# A helical minibinder against an Actinomycetota short-chain dehydrogenase

The binder covered a largely helical, arginine-rich surface of its target, a short-chain dehydrogenase from Actinomycetota. The starting design had 88 residues, and its third helix made most of the contacts.

Target sequence: MTGQPGSVVAVVGAAGALGRAVCEAVARRGHTVWAVDTVDPSDALTDLPGPGHRAGPVDVTDQGSVERMLRDAAGDGERLDGLVYAAGVNYTGPVATTDWSRYDRLMEVNLRGAFRTGQALARSLAADPHPFGAVFLSSTAGLRGEAGGSVYCASKFGLIGFVQSFAAEIAAYGGRANTVCPGNVDSPMLRRLAAQVAEREHTTETEVLARFADASAFRRLIDPAEVARTCAWLVSADSSGISGQTLVVDGPAPAG

Starting binder: MSLFGYEDLDELEELDDEEVEERAREKEAAMRALEEAEEKLTEYAEEHPGSGKERRAWRALSVVEYMMDQVEEAFYAFLEEKLEAAAQ

The predicted pose of the binder on its target:
Amino acid sequence: MTGQPGSVVAVVGAAGALGRAVCEAVARRGHTVWAVDTVDPSDALTDLPGPGHRAGPVDVTDQGSVERMLRDAAGDGERLDGLVYAAGVNYTGPVATTDWSRYDRLMEVNLRGAFRTGQALARSLAADPHPFGAVFLSSTAGLRGEAGGSVYCASKFGLIGFVQSFAAEIAAYGGRANTVCPGNVDSPMLRRLAAQVAEREHTTETEVLARFADASAFRRLIDPAEVARTCAWLVSADSSGISGQTLVVDGPAPAG
Amino acid sequence: MSLFGYEDLDELEELDDEEVEERAREKEAAMRALEEAEEKLTEYAEEHPGSGKERRAWRALSVVEYMMDQVEEAFYAFLEEKLEAAAQ
């Protein structure tokens, strides 16, 4: 007995905590995962349901790498039906002392890399129109600026604008694209940020994490799985009427 | 709550567990070494803007950041085991 050709979902940034959670969420919906990252993302495939999951390289700061990644996404009998862009880096600091090298790296990964990916997708969909779901991970920092976060916020604000424009263009080819904006996600990146803040403020990591948790009425950090399930839903046909939208995965501001 | 909330961190401190303290010191030492590597690679990239050297440094930074994530995940997995054991 042979299985039917499966739909493939590419997860860019699959080695990261959120990327791994996305791999699980899309696999649980029956998609075959194409996990790609600058580092080996094979651990993201561990114990995933379903057959045929693959891991490979991508450097989103390199156009040729992005194009190869998309060409390699599906084999015979498979079709690339979705993509989640979860690649990202962070840099914090005052505007007055902005390090242009760190600015450049962050923008190349968080924003230009998304443009590179969108360009390659648009070309592919124009050549072979079909239903396609793309999701780009922004942040609540893409909706509200914060002191010390200017470069990161700019990249995440810009990503939302890009996705709105991109979604409008690929609709003619059967494509959809949406942005997901998580709040404070429980991840190694957030915990490292908390440690850095604790050092600067002469307090504890516990106290900083508590402040991050209290930023929403949930009074807890967001679970990577909560974000990932929304991403997987937006990739899938269950969200076929939704494109060009920005969806926050976070609790509302606390009362008072 | 997520898998590991801030209230759990307070409980671990109250346990006064020597193994937890040793593992925390090991994690801190590993993080300091990785942070130093991060700083040096960033400096190298700053010295070579718009070049192949800059891009190689960026790729190396991705590996360092991944290693930092792995060190954090290992430590918090260990803490979860300690909390589960203490609850029995």
């Amino acid at each position: 007995m042979t299985g039917q050709p499966g739909s493939v979902v590419a997860v860019v940034g699959a080695a990261g905590a959120l990327g791994r959670a996305v791999c699980e969420a899309v696999a649980r919906r029956g998609h075959t995962v194409w996990a790609v990252d600058t580092v080996d993302p094979s651990d993201a495939l561990t114990d995933l349901p379903g057959p045929g999951h693959r891991a490979g390289p991508v450097d989103v700061t390199d156009q040729g790498s992005v194009e190869r990644m998309l060409r390699d996404a599906a084999g015979d009998g498979e079709r690339l039906d979705g993509l989640v862009y979860a690649a990202g880096v962070n840099y914090t600091g005052p505007v007055a002392t902005t390090d242009w090298s760190r600015y450049d790296r962050l923008m190349e990964v968080n924003l230009r890399g998304a443009f590179r990916t969108g360009q390659a997708l648009a070309r592919s969909l124009a050549a072979d129109p079909h239903p396609f779901g793309a999701v780009f991970l922004s942040s609540t920092a893409g909706l509200r600026g914060e002191a010390g976060g200017s470069v990161y916020c700019a990249s995440k604000f810009g990503l939302i604008g890009f996705v709105q424009s991109f979604a409008a263009e690929i609709a003619a080819y059967g494509g959809r694209a949406n942005t997901v904006c998580p709040g404070n996600v429980d991840s190694p990146m957030l915990r490292r940020l908390a440690a850095q803040v604790a050092e600067r403020e002469h307090t504890t990591e516990t106290e900083v994490l508590a402040r991050f948790a209290d930023a929403s009425a949930f009074r807890r950090l967001i679970d990577p799985a909560e974000v990932a399930r929304t991403c997987a839903w937006l990739v899938s046909a269950d969200s076929s009427g939704i494109s060009g939208q920005t969806l926050v995965v976070d609790g509302p501001a606390p009362a008072g | 709550m997520s898998l590991f909330g801030y209230e759990d961190l307070d409980e671990l401190e109250e346990l006064d567990d020597e193994e937890v303290e040793e593992r925390a010191r090991e994690k801190e030492a590993a993080m300091r070494a990785l942070e130093e590597a991060e700083e040096k690679l960033t400096e190298y990239a700053e010295e070579h803007p718009g070049s192949g050297k800059e891009r190689r440094a960026w790729r190396a930074l991705s590996v360092v950041e991944y290693m930092m994530d792995q060190v954090e995940e290992a430590f918090y997995a260990f803490l979860e085991e300690k909390l589960e054991a203490a609850a029995q």

Every structure and binding effect here was computed, and however plausible, none was measured. A script chose the replacements, and each variant was built on and compared with the best design so far.

## Helices 2 and 3 along the target's arginines

With Y6->E + E46->V + D69->N + E73->K applied, predicted binding was greatly reduced. The model could not place this variant reliably, so its contacts were unknown. In the starting design, binder D69 and E73 had formed salt bridges with target R192 and R20. Neutralizing one acid and reversing the other's charge plausibly hurt, though neither was tested alone.

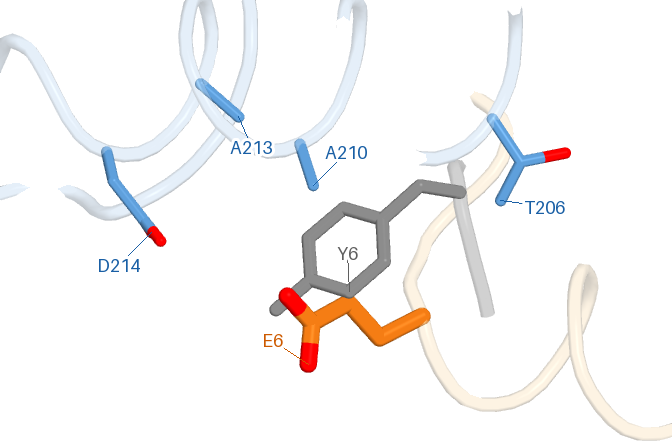
Y6->E near target T206, A210, A213 and D214, with the variant laid onto the earlier pose (old side chain gray, new one orange, target residues blue). In every panel, a dashed line is a polar contact in that particular model; some don't hold up in repeat predictions, and the text doesn't count them.

Our model estimated that T42->Y + E65->D boosted binding. In helix 2, T42 had touched only target R102, whereas the larger tyrosine lay against S101, R102 and R105 and hydrogen-bonded to S101 and R105. In helix 3, the shorter D65 kept the salt bridge to target R105. The tyrosine's reach seemed the likelier explanation, and both replacements were carried forward.

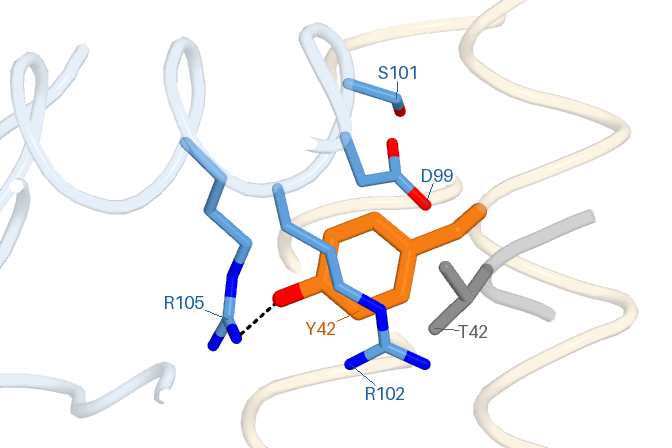
T42->Y beside target D99, S101, R102 and R105.

## The N-terminal loop and the three helices

The F4->V + Y6->N + R55->L + W58->Q mutant looked like a step backward in the predictions. Binder V4 and N6 gained hydrogen bonds to target L221 and D214. In helix 3, however, W58 had covered target T61, D104, R105 and E108, while glutamine only hydrogen-bonded to R105. Losing the broad ring may have outweighed the gains.

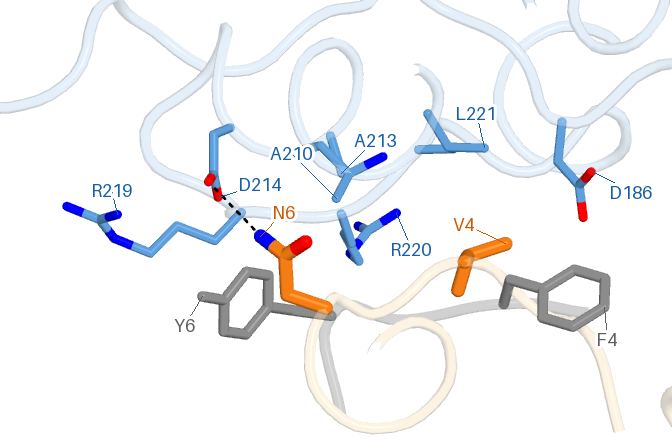
Y6->N and F4->V among target D186, A210, D214, R219 and L221.

In silico, G5->S + Y6->S + L9->Y + E73->D raised affinity for the target. In helix 1, S6 kept the old tyrosine's contact with target A210 and added hydrogen bonds to D214 and R219, including a backbone pairing with R219. Y9 reached target A210 and L221, which leucine had not, while S5 only grazed the surface. In helix 3, D73 retained the salt bridge to target R20 and also engaged R191. All four were kept, though their contributions could not be separated.

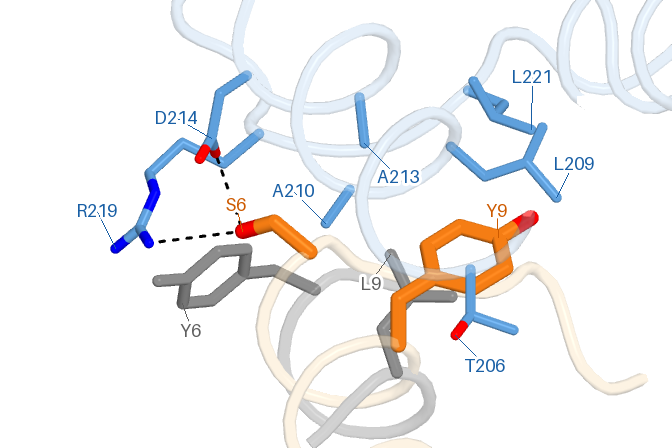
Y6->S and L9->Y facing target L209, A210, D214, R219 and L221.

With S6->A + K27->D + S62->A + D65->E applied, modelled binding fell sharply. The binder shifted on the target. Alanine has no hydroxyl, and binder positions 6 and 62 lost their hydrogen bonds, to target D214 and R219 and to R105 respectively. The charge reversal at 27 removed a salt bridge with target E205, although E65 still paired with R105. Together these polar links may have held the binder in register.

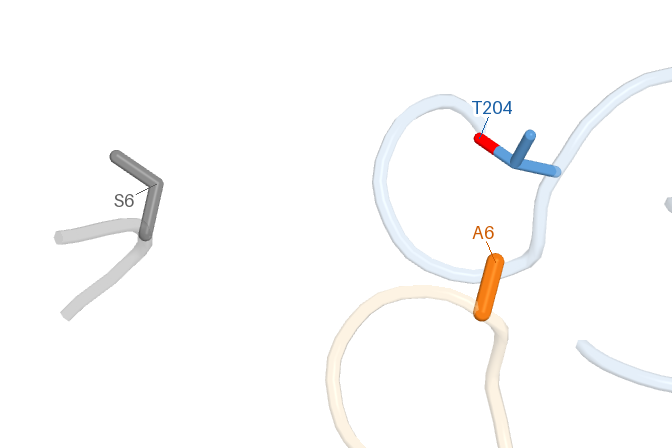
S6->A near target T204, with the old binder laid onto the new pose.

Our model estimated that L3->V + L61->Q + E72->M + E80->K strengthened binding. Binder V3 and Q61 kept their predecessors' contacts, and position 80 had no lasting contact either way. M72 rested on target P188, R191 and R192 as glutamate had, but without putting a negative charge beside E205. That relief may have helped, as may a new backbone pairing of binder F4 with target L221. This became the best design so far.

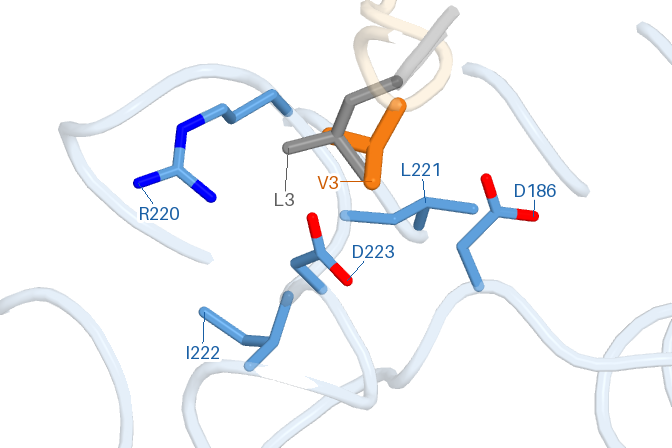
L3->V beside target D186, R220, L221, I222 and D223.

The M1->H + Y42->S + A45->T + M72->W mutant was predicted to be a step backward. Binder positions 1 and 45 remained peripheral, and W72 extended its contacts to target A195 and E205. S42 hydrogen-bonded to target D99 and S101 but gave up the tyrosine's hold on R102 and R105. That loss was a plausible cause, though tryptophan may also have been too bulky.

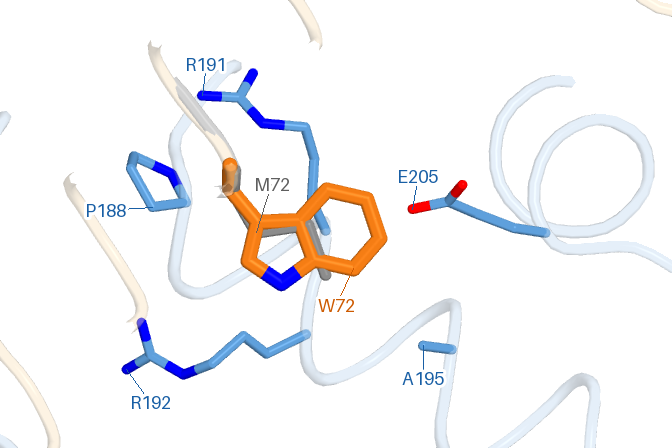
M72->W against target P188, R191, R192, A195 and E205.

## Helix 1 and its partners in helix 3

In silico, S6->F + Y9->L + W58->F + D73->E lowered affinity. Binder F6 touched target A210 but lost the hydrogen bonds to D214 and R219. L9 no longer reached T206 or L221, the smaller F58 ring missed T61 and E108, and E73 dropped the salt bridge to R191. With every replacement shedding contacts, none could be singled out.

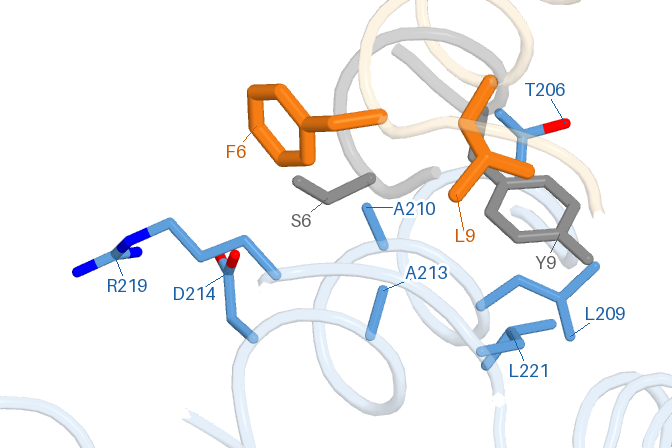
Y9->L and S6->F near target T206, L209, A210, D214, R219 and L221.

With V3->L + S6->Y + Y9->L + D65->E applied, binding was presumably reduced, according to the model. Binder Y6 preserved the backbone pairing with target R219 but not the hydrogen bond to D214. L3 lost target D186 and R220, and L9 again fell short of L221. E65 paired only with target R105, where aspartate had by now also engaged R192, suggesting that the shorter acid fitted better between these arginines.

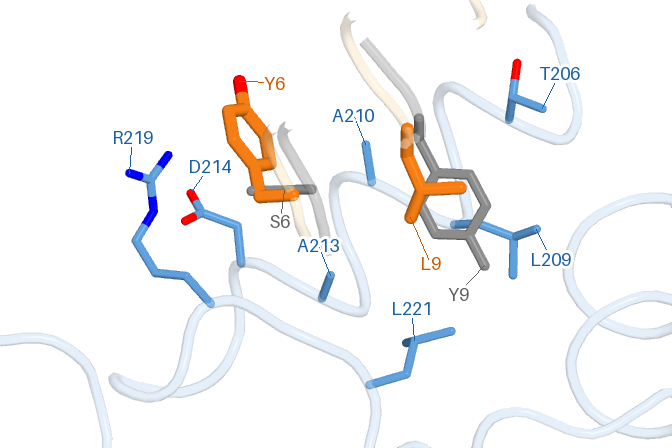
S6->Y and Y9->L facing target L209, A210, D214, R219 and L221.

Our model estimated that V3->N + Y9->M + E46->N + W58->K greatly diminished binding. Binder N3 kept only target D223, M9 lost L221, and position 46 stayed marginal. K58 merely brushed target R105. Putting a flexible positive side chain next to that arginine, in place of a broad ring, was probably costly.

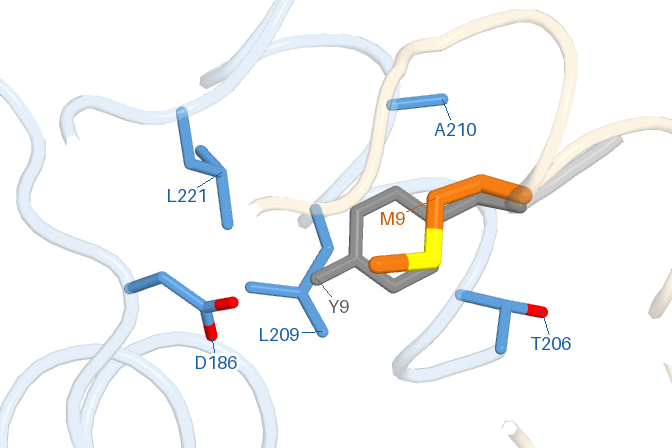
Y9->M near target D186, T206, L209, A210 and L221.

In the predictions, the Y9->K + D73->L mutant looked like a setback. Binder K9 gained a salt bridge with target E207 but left L209 and L221. L73 still touched target P188, yet without a charge it could not pair with R20 or R191. The new ion pair apparently did not make up for these losses.

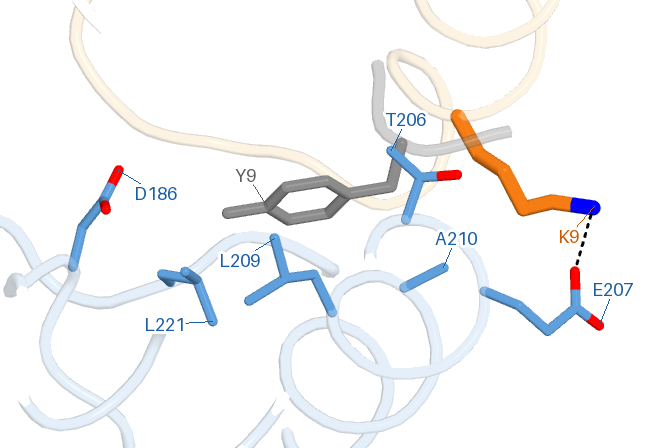
Y9->K among target T206, E207, L209, A210 and L221.

## Around the target's E205 and L209

In silico, E46->P + S62->D + M68->Q + Y76->E weakened affinity. Binder Y76 had lain across target R191, E205 and L209 and hydrogen-bonded to E205. Glutamate there paired with R191 but lost the other partners and approached the like-charged D186. D62 gained a salt bridge to target R105, and Q68 stayed on R192. P46 touched target S101, but proline may have strained helix 2, so the lost ring was only one candidate cause.

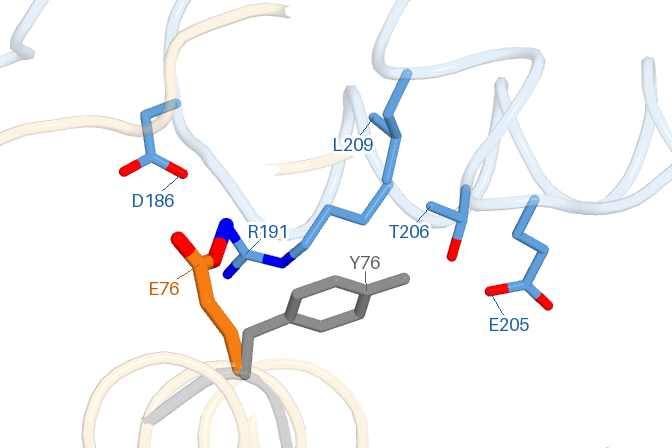
Y76->E beside target D186, R191, E205, T206 and L209.

With Y9->H + E28->D + Q61->K + D73->E applied, computed binding declined. Binder H9 hydrogen-bonded to target T206 and E207 but abandoned L209 and L221. K61 lost contact with the like-charged target R105, E73 again missed R191, and D28 stayed near E205. As with lysine at position 9, new polar contacts did not appear to offset the losses.

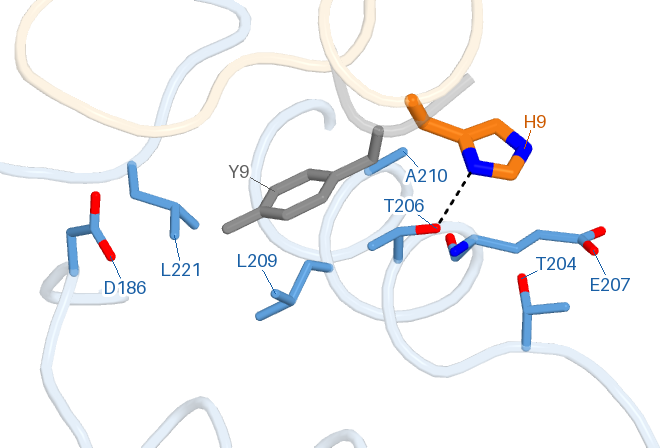
Y9->H near target T206, E207, L209, A210 and L221.

Our model estimated that Y42->V + M72->E diminished binding severely. Binder V42 only skimmed target S101 and R102, with none of the tyrosine's hydrogen bonds. E72 lost target P188 and R192 and restored the negative charge beside E205. Both changes removed features of earlier gains, and either could have dominated.

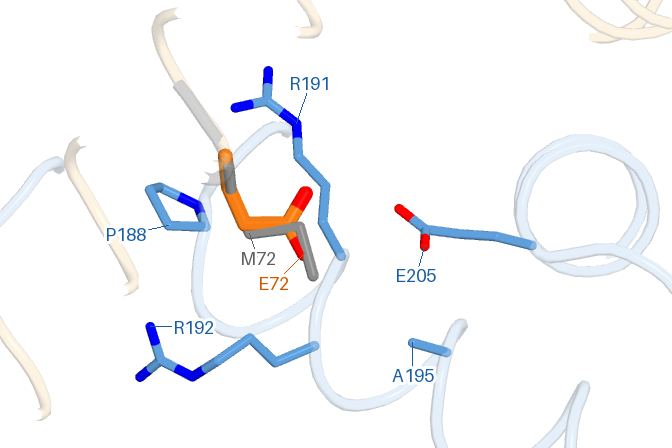
M72->E beside target P188, R191, R192, A195 and E205.

The Y9->H + D10->M + E39->Q + M72->I mutant came out of the predictions as a step backward. Binder I72 kept methionine's partners, M10 settled against target A210, and Q39 remained marginal. This time H9 held target L209 and A210 but lost T206 and L221. Every replacement of Y9 had lost L221, suggesting that tyrosine's reach mattered, although it was never changed alone.

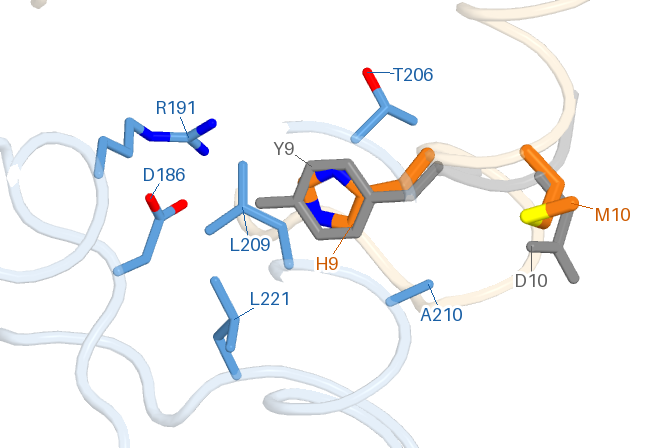
Y9->H and D10->M near target T206, L209, A210 and L221.

## What this surface wants from a binder

The best design overall came from L3->V + L61->Q + E72->M + E80->K, added to the earlier T42->Y + E65->D and G5->S + Y6->S + L9->Y + E73->D. It was predicted to bind far better than the start, with a confidently modelled interface.

Final binder: MSVFSSEDYDELEELDDEEVEERAREKEAAMRALEEAEEKLYEYAEEHPGSGKERRAWRAQSVVDYMMDQVMDAFYAFLKEKLEAAAQ

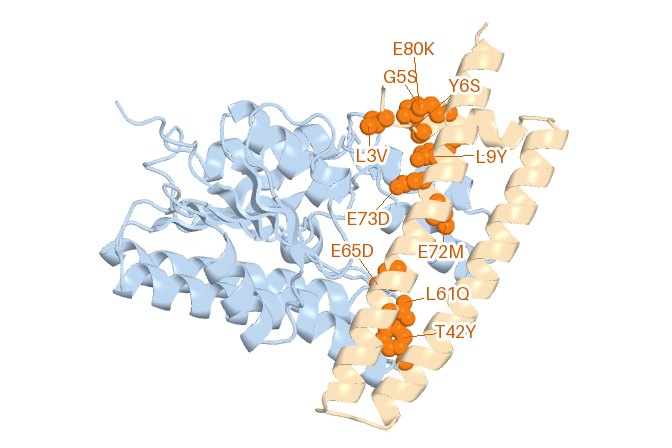
The final complex, with the target pale blue, the binder pale orange and side chains that differ from the start as orange spheres.

Because replacements always came in groups, preferences at single positions remained inferences. The predictions favored large aromatics at four binder positions: Y9 reaching target L209 and L221, Y42 across R102 and R105, W58 spanning T61 to E108, and Y76 over R191 and L209. They favored aspartates at binder positions 65, 69 and 73, facing target R105, R192, R191 and R20. They also favored a small hydroxyl at binder position 6 beside target D214, backbone pairing of the N-terminal segment with R219 and L221, and an uncharged methionine at 72.

The predictions disfavored shrinking those aromatics, removing or lengthening the acids, placing lysine next to target R105, and putting an acid at binder position 72 beside target E205. New hydrogen bonds or salt bridges did not rescue variants that gave up broad aromatic contact.